# Side-chain changes in a helical minibinder facing a cupin domain

## The site and the starting design

The most distinctive feature of this site is an arginine on a target loop, beside a short helix that begins with a proline. The starting binder meets this arginine with an acidic side chain and surrounds it with others, while the rest of its interface runs across neighbouring strands and loops. The target is a cupin type-2 domain-containing protein from Candidatus Lambdaproteobacteria, and the binder is a small helical protein. Every structure and every effect on binding described here is the output of a prediction model, not a laboratory measurement.

Target sequence: MALKNNFNDLAYAKMEQGNFGFARASLTQGTGAQRIGCSAYRLEPGKKAFPYHFHHANEEAILVLAGQGVLRIGPEKLAVKPGDYLPFPVGAEYAHQMANEGTETLVYLCFSTLDETEIVEYPDSNKLAVCAGAKPGLRPDQWKLRQIHQKGATVGYYDGEE

Starting binder sequence: MTLEERLVIAIDQAMEFAYWFNDGKPSQENLLDVLEQAAKLSDDPEKGMAIVADFKKEMEKNGFDKMSPEEQVALIDKLMKKHGLLQ

Predicted starting complex, target first:
């Protein structure tokens, strides 16, 4: 079990999809942490990390370490720089998206609580993601529920029941 | 962290990444990339790169990217057991 991790000494998983792209490494995996998660992110110029989103269960926060970025949060766009701490409580008013509109790699830490039951909404595309049993240390194939849905695709409560 | 711990963490990150960002489909390219990084940073890079080579060989042999998610998990678990990375 690791007593320390250095974000310069970790393997980063990378994603790139159109205007989205980042590299991410967990600082808390392998440490025994159960309630406070932390990951390091590298976001190259011209990329966004995630679709604009908010959480119903887990609070998040970002601490910017290097580079410069633009945070879309609610109706606001904020320039962000090293030393900025950016809290994201639950709720739609804290929907957020980080983008690198600069010329240097944007490096930041993302902190999160680790509630194993979560709903994430994506207002720009009217989607939601749900999970249950997402305990720290489990792979998603071991979770009890993991789904991404178009938010408007509802059914009647008794549809398909007898 | 030991080589084994780094490799387990790399696999877990790639699988979580696939759920959130790649439609639940881990890719051979992404998995091998993060495994290679983990091996090179470890306390035994030669042993680590040999393990990564075996992952690559078996994934290519089986057409990993064309497997169902369930088959992908089974192959990953088999390789992890083979190399003593988790039961």

The arginine is target Arg139. Binder Asp77, in helix 4, forms a salt bridge with it, and binder Asp12 and Met15, in helix 1, lie against it. Helix 1 supplies most of the other contacts. Its Phe17 and Phe21 face target Phe22, and its Tyr19 and Trp20 reach target Trp143. Helix 2 covers the target loop from Leu10 to Tyr12. The starting binder is the first working design, and a mutant replaces it only when it is predicted to bind better.

## The Asp9 loop and the Arg139 edge

Incorporating Arg6Met and Leu41Arg together is predicted to reduce affinity, so neither change is kept. In the working design, binder Arg6 on helix 1 forms a salt bridge with target Asp9 and a side-chain hydrogen bond to its backbone. Met6 retains only marginal contact there. On helix 2, Leu41 rests on target Leu10, whereas Arg41 touches both Asp9 and Leu10 and hydrogen-bonds to the backbone of Leu10. A likely reason is that uncharged methionine cannot replace the salt bridge, though the pair leaves the two effects unseparated.

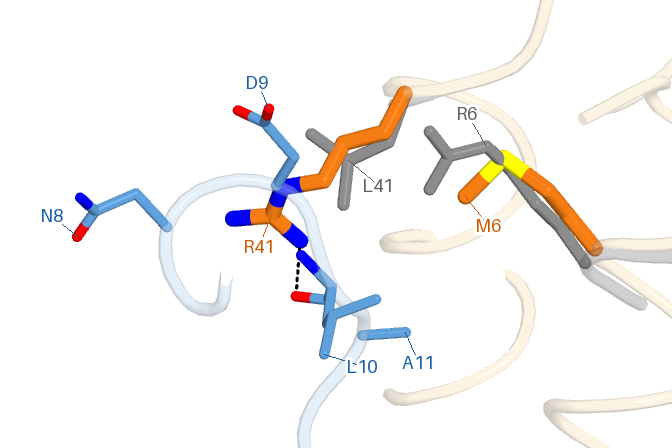
Close-up of Arg6Met and Leu41Arg near target Asp9, Leu10 and Ala11, with the old side chains gray, the new ones orange and the target's residues blue. These views use one predicted model apiece and draw its polar contacts as dashes; the description keeps to bonds found in a majority of the models.

Scoring of Asp12Asn against the target places it level with the working design in predicted binding, and the working design stands. Asp12, on helix 1, hydrogen-bonds to target Gln29 and lies against Arg139. Asn12 keeps the arginine contact but loses the hydrogen bond, while binder Trp20 gains contact with target Ala129. A negative charge at position 12 seems dispensable, perhaps because Asp77 still pairs with Arg139.

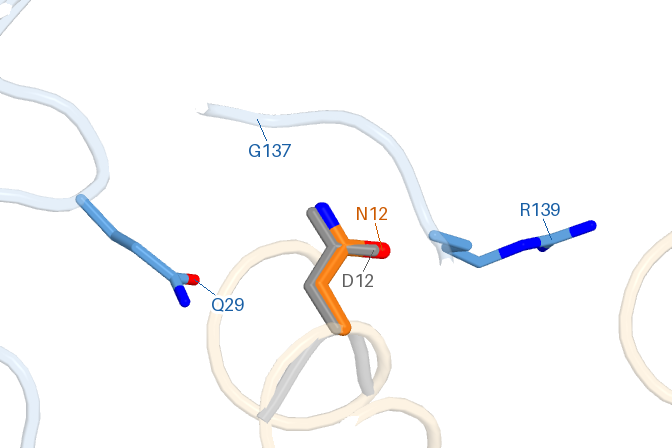
Close-up of Asp12Asn with target Gln29, Gly137 and Arg139.

The next mutant carries Met15Lys and Tyr19Glu, both on helix 1, and is predicted to underperform the working design in binding the target. It is set aside. Met15 lies against target Arg139; Lys15 brings a second positive charge close to that arginine and touches Pro140. Tyr19 contacts target Pro140, Trp143 and Arg146, and its side chain hydrogen-bonds to the backbone of Gln147. Glu19 keeps Pro140 and Arg146, with a hydrogen bond from its own backbone to Arg146, but loses the other two partners. Charge repulsion at position 15 and the lost aromatic ring at position 19 are both plausible causes, and the mutant cannot tell them apart.

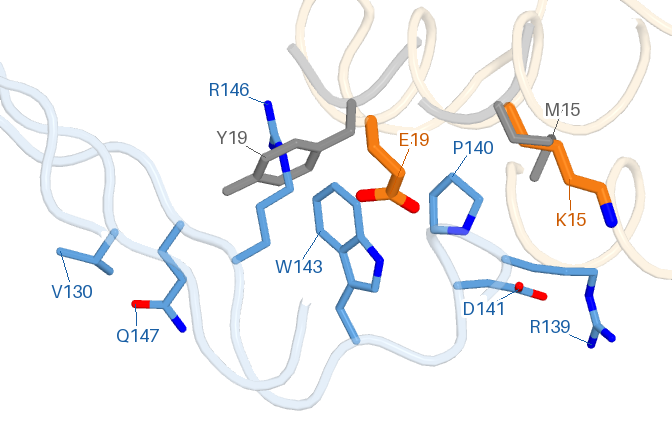
Close-up of Met15Lys and Tyr19Glu with target Arg139, Pro140, Trp143 and Arg146.

Predicted binding strength for the Glu16Ala mutant seems level with that of the working design, which is retained. Glu16, on helix 1, forms a salt bridge with target Arg24 and touches Pro140. Ala16 keeps only the proline contact. Nearby, binder Tyr19 exchanges target Trp143 for Asp141, and Trp20 gains contact with Arg146 together with a hydrogen bond from its backbone. The salt bridge to Arg24 therefore appears to add little in the model.

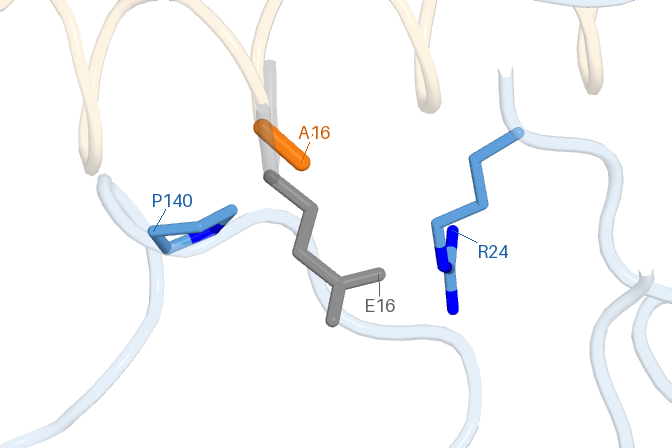
Close-up of Glu16Ala with target Arg24 and Pro140.

## The Phe22 strand and the Gln29 loop

In terms of binding the target, Phe21Tyr with Asn30Glu presumably makes the binder on par with the working design, and neither change is adopted. Phe21, near the end of helix 1, contacts target Phe22 and Phe50. Tyr21 keeps both and adds Met15, as might be expected when the aromatic ring is preserved. On helix 2, Glu30 remains as marginal a neighbour of target Lys14 as Asn30 was, despite its opposite charge. Binder Glu16 loses its contact with Pro140.

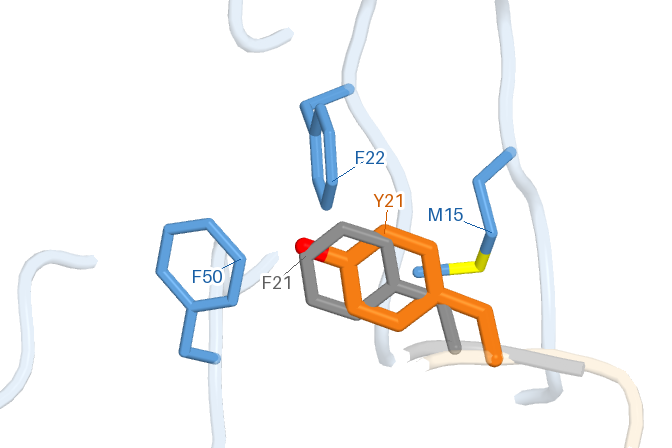
Close-up of Phe21Tyr with target Met15, Phe22 and Phe50.

Incorporating Phe17Val is predicted to boost affinity, and the change is carried forward. Phe17, on helix 1, spans target Ala13, Lys14, Met15 and Phe22; Val17 touches only Met15 and Phe22. Around it, binder Gln13 gains Ala25 but loses its hydrogen bond to the backbone of Ala11, Trp20 gains Cys131, and Val34 gains Tyr12. The new residue itself makes fewer contacts, so the gain may come from a smaller side chain fitting this position better.

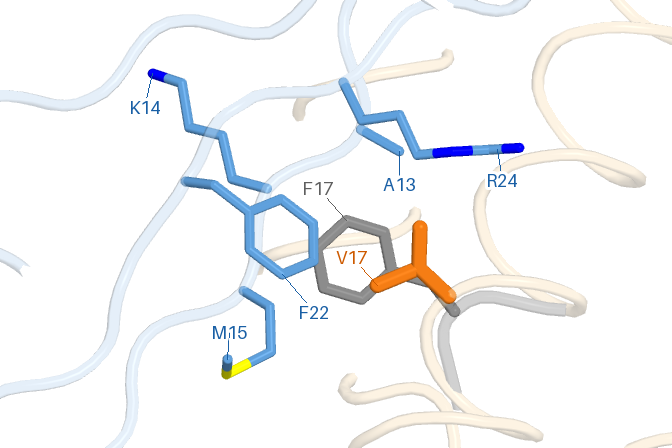
Close-up of Phe17Val with target Ala13, Lys14, Met15, Phe22 and Arg24.

Scoring of Glu16Met with Val73Ile against the target places the pair level with the working design in predicted binding. Neither change is kept. Met16 gives up the salt bridge with target Arg24, keeps Pro140 and adds Trp143, so a nonpolar side chain appears acceptable here. On helix 4, Ile73 touches target Asp141 just as Val73 did. Elsewhere, binder Asp12 loses Arg139 and Trp20 loses Trp143.

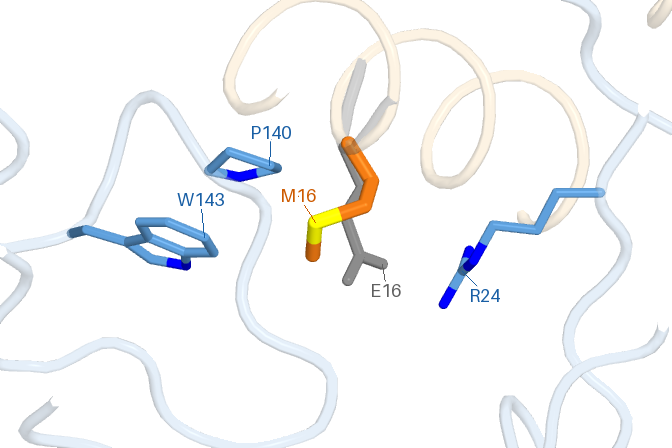
Close-up of Glu16Met with target Arg24, Pro140 and Trp143.

A mutant carrying Ala14Ser and Phe21Asp, both on helix 1, is predicted to match the working design in binding the target, which remains unchanged. Ser14 is as marginal to target Ala13 as Ala14 was. Asp21 keeps Met15 but loses Phe22 and Phe50, as expected when a charged side chain replaces an aromatic one. Binder Gln13 gains hydrogen bonds to Arg24 and Gln29 while losing Ala25 and the backbone of Ser26, and Glu16 loses Pro140. The new hydrogen bonds may offset the lost contacts, but this is uncertain.

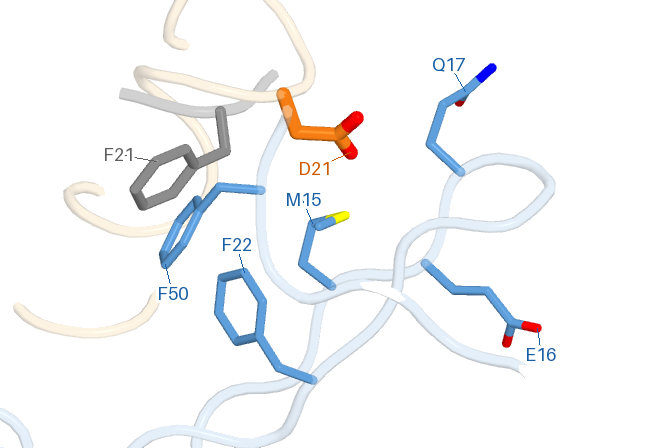
Close-up of Phe21Asp with target Met15, Phe22 and Phe50.

Predicted binding strength for the mutant with Ile9Phe and Phe21Thr seems higher than for the working design, and both changes are carried forward. Ile9, on helix 1, lies against target Gln29. Phe9 covers Gln29 and Gly30, and its backbone hydrogen-bonds to Gln29, while binder Asp12 loses its own hydrogen bond to that glutamine. Thr21 touches the same Met15, Phe22 and Phe50 as Phe21 did. The larger surface at position 9 is a reasonable explanation, but the two changes were not tested apart.

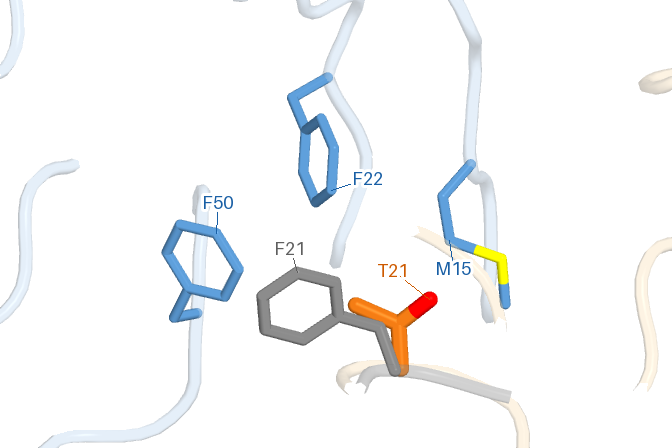
Close-up of Phe21Thr with target Met15, Phe22 and Phe50.

## The Trp143 side and the Tyr12 loop

In terms of binding the target, Trp20Met presumably makes the binder on par with the working design, so tryptophan stays. Trp20, on helix 1, contacts target Cys131 and Trp143. Met20 leaves both and touches Phe50 instead. Binder Gln13 gains a hydrogen bond to Gln29, and Asn22 loses Met15. Methionine is also large and nonpolar, which may be why the exchange costs little.

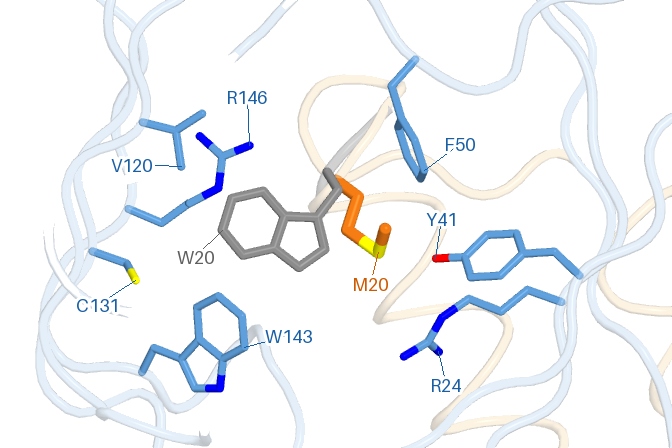
Close-up of Trp20Met with target Phe50, Cys131, Trp143 and Arg146.

Incorporating Asp12Glu is predicted not to alter affinity, and aspartate is retained. In the current working design Asp12 touches target Arg139 only. Glu12 keeps that contact and adds a hydrogen bond to Gln29, while binder Met15 gains Pro140. The longer acid preserves the charge beside the arginine, and the extra hydrogen bond brings no predicted advantage.

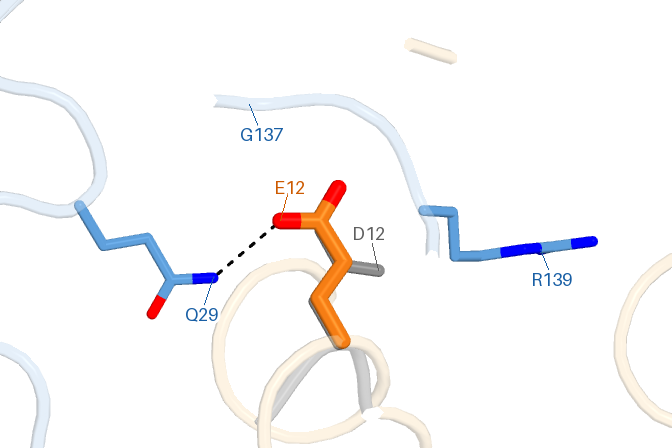
Close-up of Asp12Glu with target Gln29, Gly137 and Arg139.

Scoring of Met1Leu with Gln37Met against the target places the mutant below the working design in predicted binding, and both changes are dropped. At the start of the chain, Leu1 remains marginal to target Asn5 and Leu10, and now also to Ala2. On helix 2, Gln37 contacts target Ala11 and Tyr12, and its side chain hydrogen-bonds to the backbone of Tyr12. Met37 keeps the contacts but loses that bond, which a nonpolar side chain cannot make. This is the likelier cause, though not an isolated one. Binder Thr21 also loses Phe50.

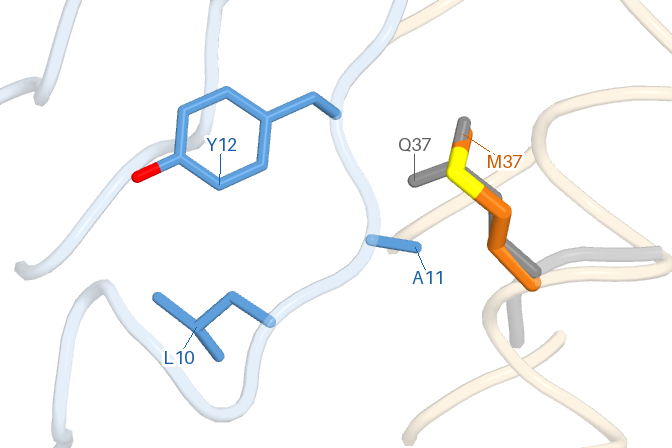
Close-up of Gln37Met with target Leu10, Ala11 and Tyr12.

## The Met15 strand and the Arg24 edge

A mutant carrying Val17Phe is predicted to underperform the working design in binding the target, and valine stays. Phe17 touches target Met15 and Phe22, as Val17 does, and adds Arg24. Meanwhile binder Thr21 loses Phe22 and Phe50, and Asp33 on helix 2 loses its salt bridge with target Lys14. As the only change made, it points to position 17 itself, where the bulkier ring seems to disturb its surroundings.

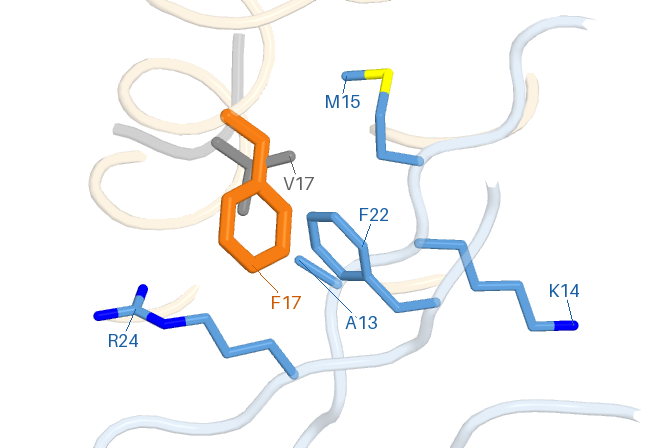
Close-up of Val17Phe with target Ala13, Lys14, Met15, Phe22 and Arg24.

Predicted binding strength for the Gln87Asn mutant seems level with that of the working design, which is kept. Position 87 is the end of the binder chain, and neither side chain holds a steady contact with the target. Little effect is therefore expected, although binder Asn22 loses Met15.

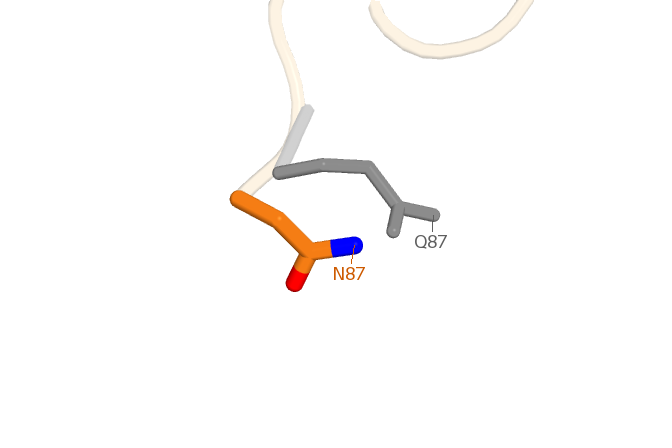
Close-up of Gln87Asn, with no target residue close enough to be drawn.

In terms of binding the target, Asp12Asn, now made in the changed background, presumably leaves the binder on par with the working design. Aspartate is again retained. Both side chains lie against target Arg139, and no other contact shifts, so the negative charge once more seems dispensable.

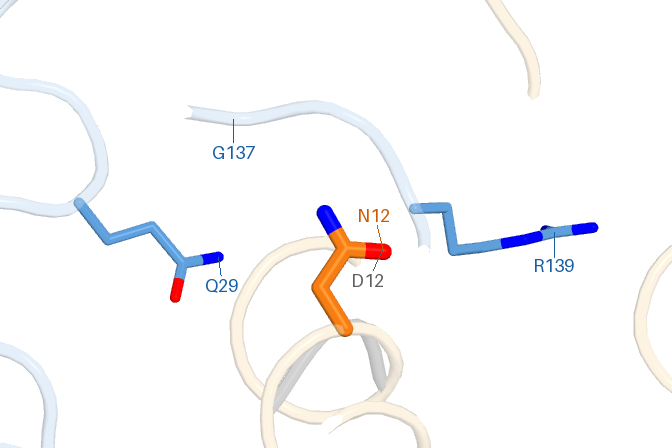
Close-up of Asp12Asn in the changed background with target Gln29, Gly137 and Arg139.

Incorporating Met15Ile is predicted not to alter affinity, and methionine stays. On helix 1, Met15 touches target Arg139 and Asp141; Ile15 keeps the arginine and exchanges Asp141 for Pro140. Binder Trp20 gains Arg146. Both side chains are nonpolar and uncharged, which fits the unchanged prediction.

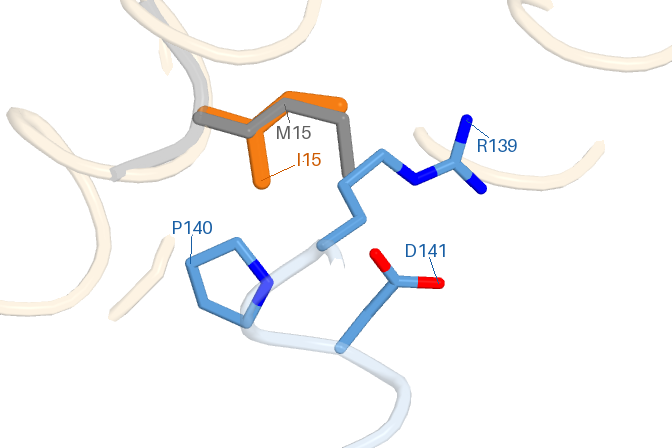
Close-up of Met15Ile with target Arg139, Pro140 and Asp141.

Scoring of Glu16Tyr against the target places it level with the working design in predicted binding, and glutamate is retained. Tyr16 gives up the salt bridge but still touches target Arg24 and Pro140, and adds Trp143. Binder Asp12 and Gln13 each gain a hydrogen bond to Gln29, while Thr21 loses Phe50 and Asn22 loses Met15. These gains and losses may roughly balance.

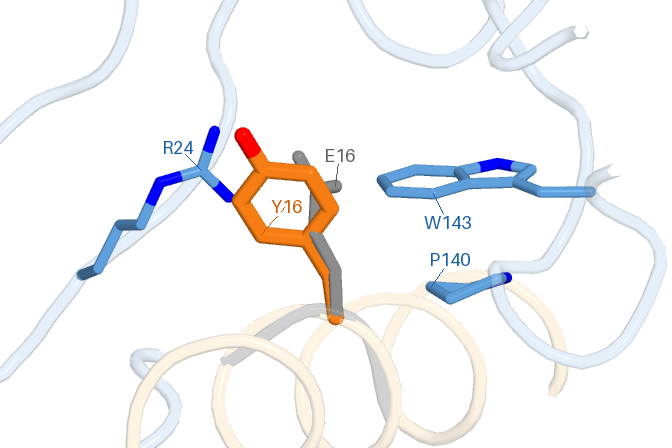
Close-up of Glu16Tyr with target Arg24, Pro140 and Trp143.

## The resulting design

The best design carries Ile9Phe, Phe17Val and Phe21Thr, and is predicted to bind better than the starting binder. Its modelled interface is confident, but whether it binds in reality is unknown.

Final binder sequence: MTLEERLVFAIDQAMEVAYWTNDGKPSQENLLDVLEQAAKLSDDPEKGMAIVADFKKEMEKNGFDKMSPEEQVALIDKLMKKHGLLQ

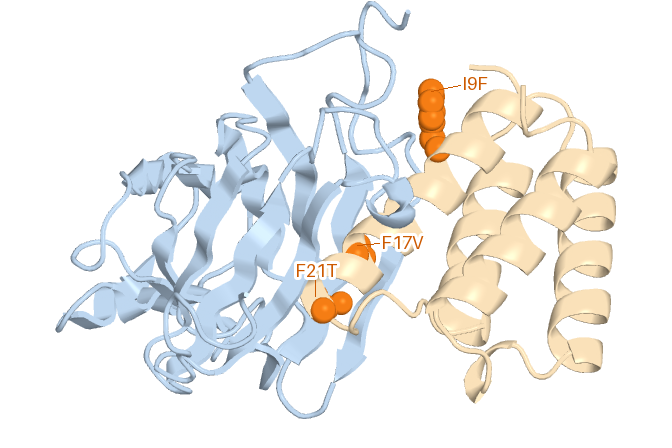
The whole final complex, with the target pale blue, the binder pale orange and the side chains that differ from the start shown as orange spheres.

## What this target wants from a binder

The predictions favor a binder whose first helix carries most of the interface and whose second helix holds the loop from Leu10 to Tyr12. The clearest lesson is at position 17, facing target Met15 and Phe22: a small nonpolar valine is preferred to phenylalanine, in both directions of exchange. Phenylalanine at position 9, against Gln29 and Gly30, is part of a favorable pair with threonine at position 21, but their shares are unknown. Position 21 itself accepts varied side chains in the model.

Polar partners appear useful at two places. Arginine at position 6 suits target Asp9, and glutamine at position 37 suits the backbone of Tyr12. Both were replaced only alongside another change, so their importance is probable rather than shown. Near Arg139, position 15 tolerates nonpolar methionine or isoleucine. A lysine there is best avoided, as is losing the tyrosine at position 19, though that warning rests on one paired change.

Other positions look forgiving. Position 12 accepts aspartate, asparagine or glutamate, position 16 works with or without its salt bridge to Arg24, and position 20 accepts tryptophan or methionine. The broader lesson is that more contacts do not guarantee stronger predicted binding: what a new side chain does to its neighbours matters as well.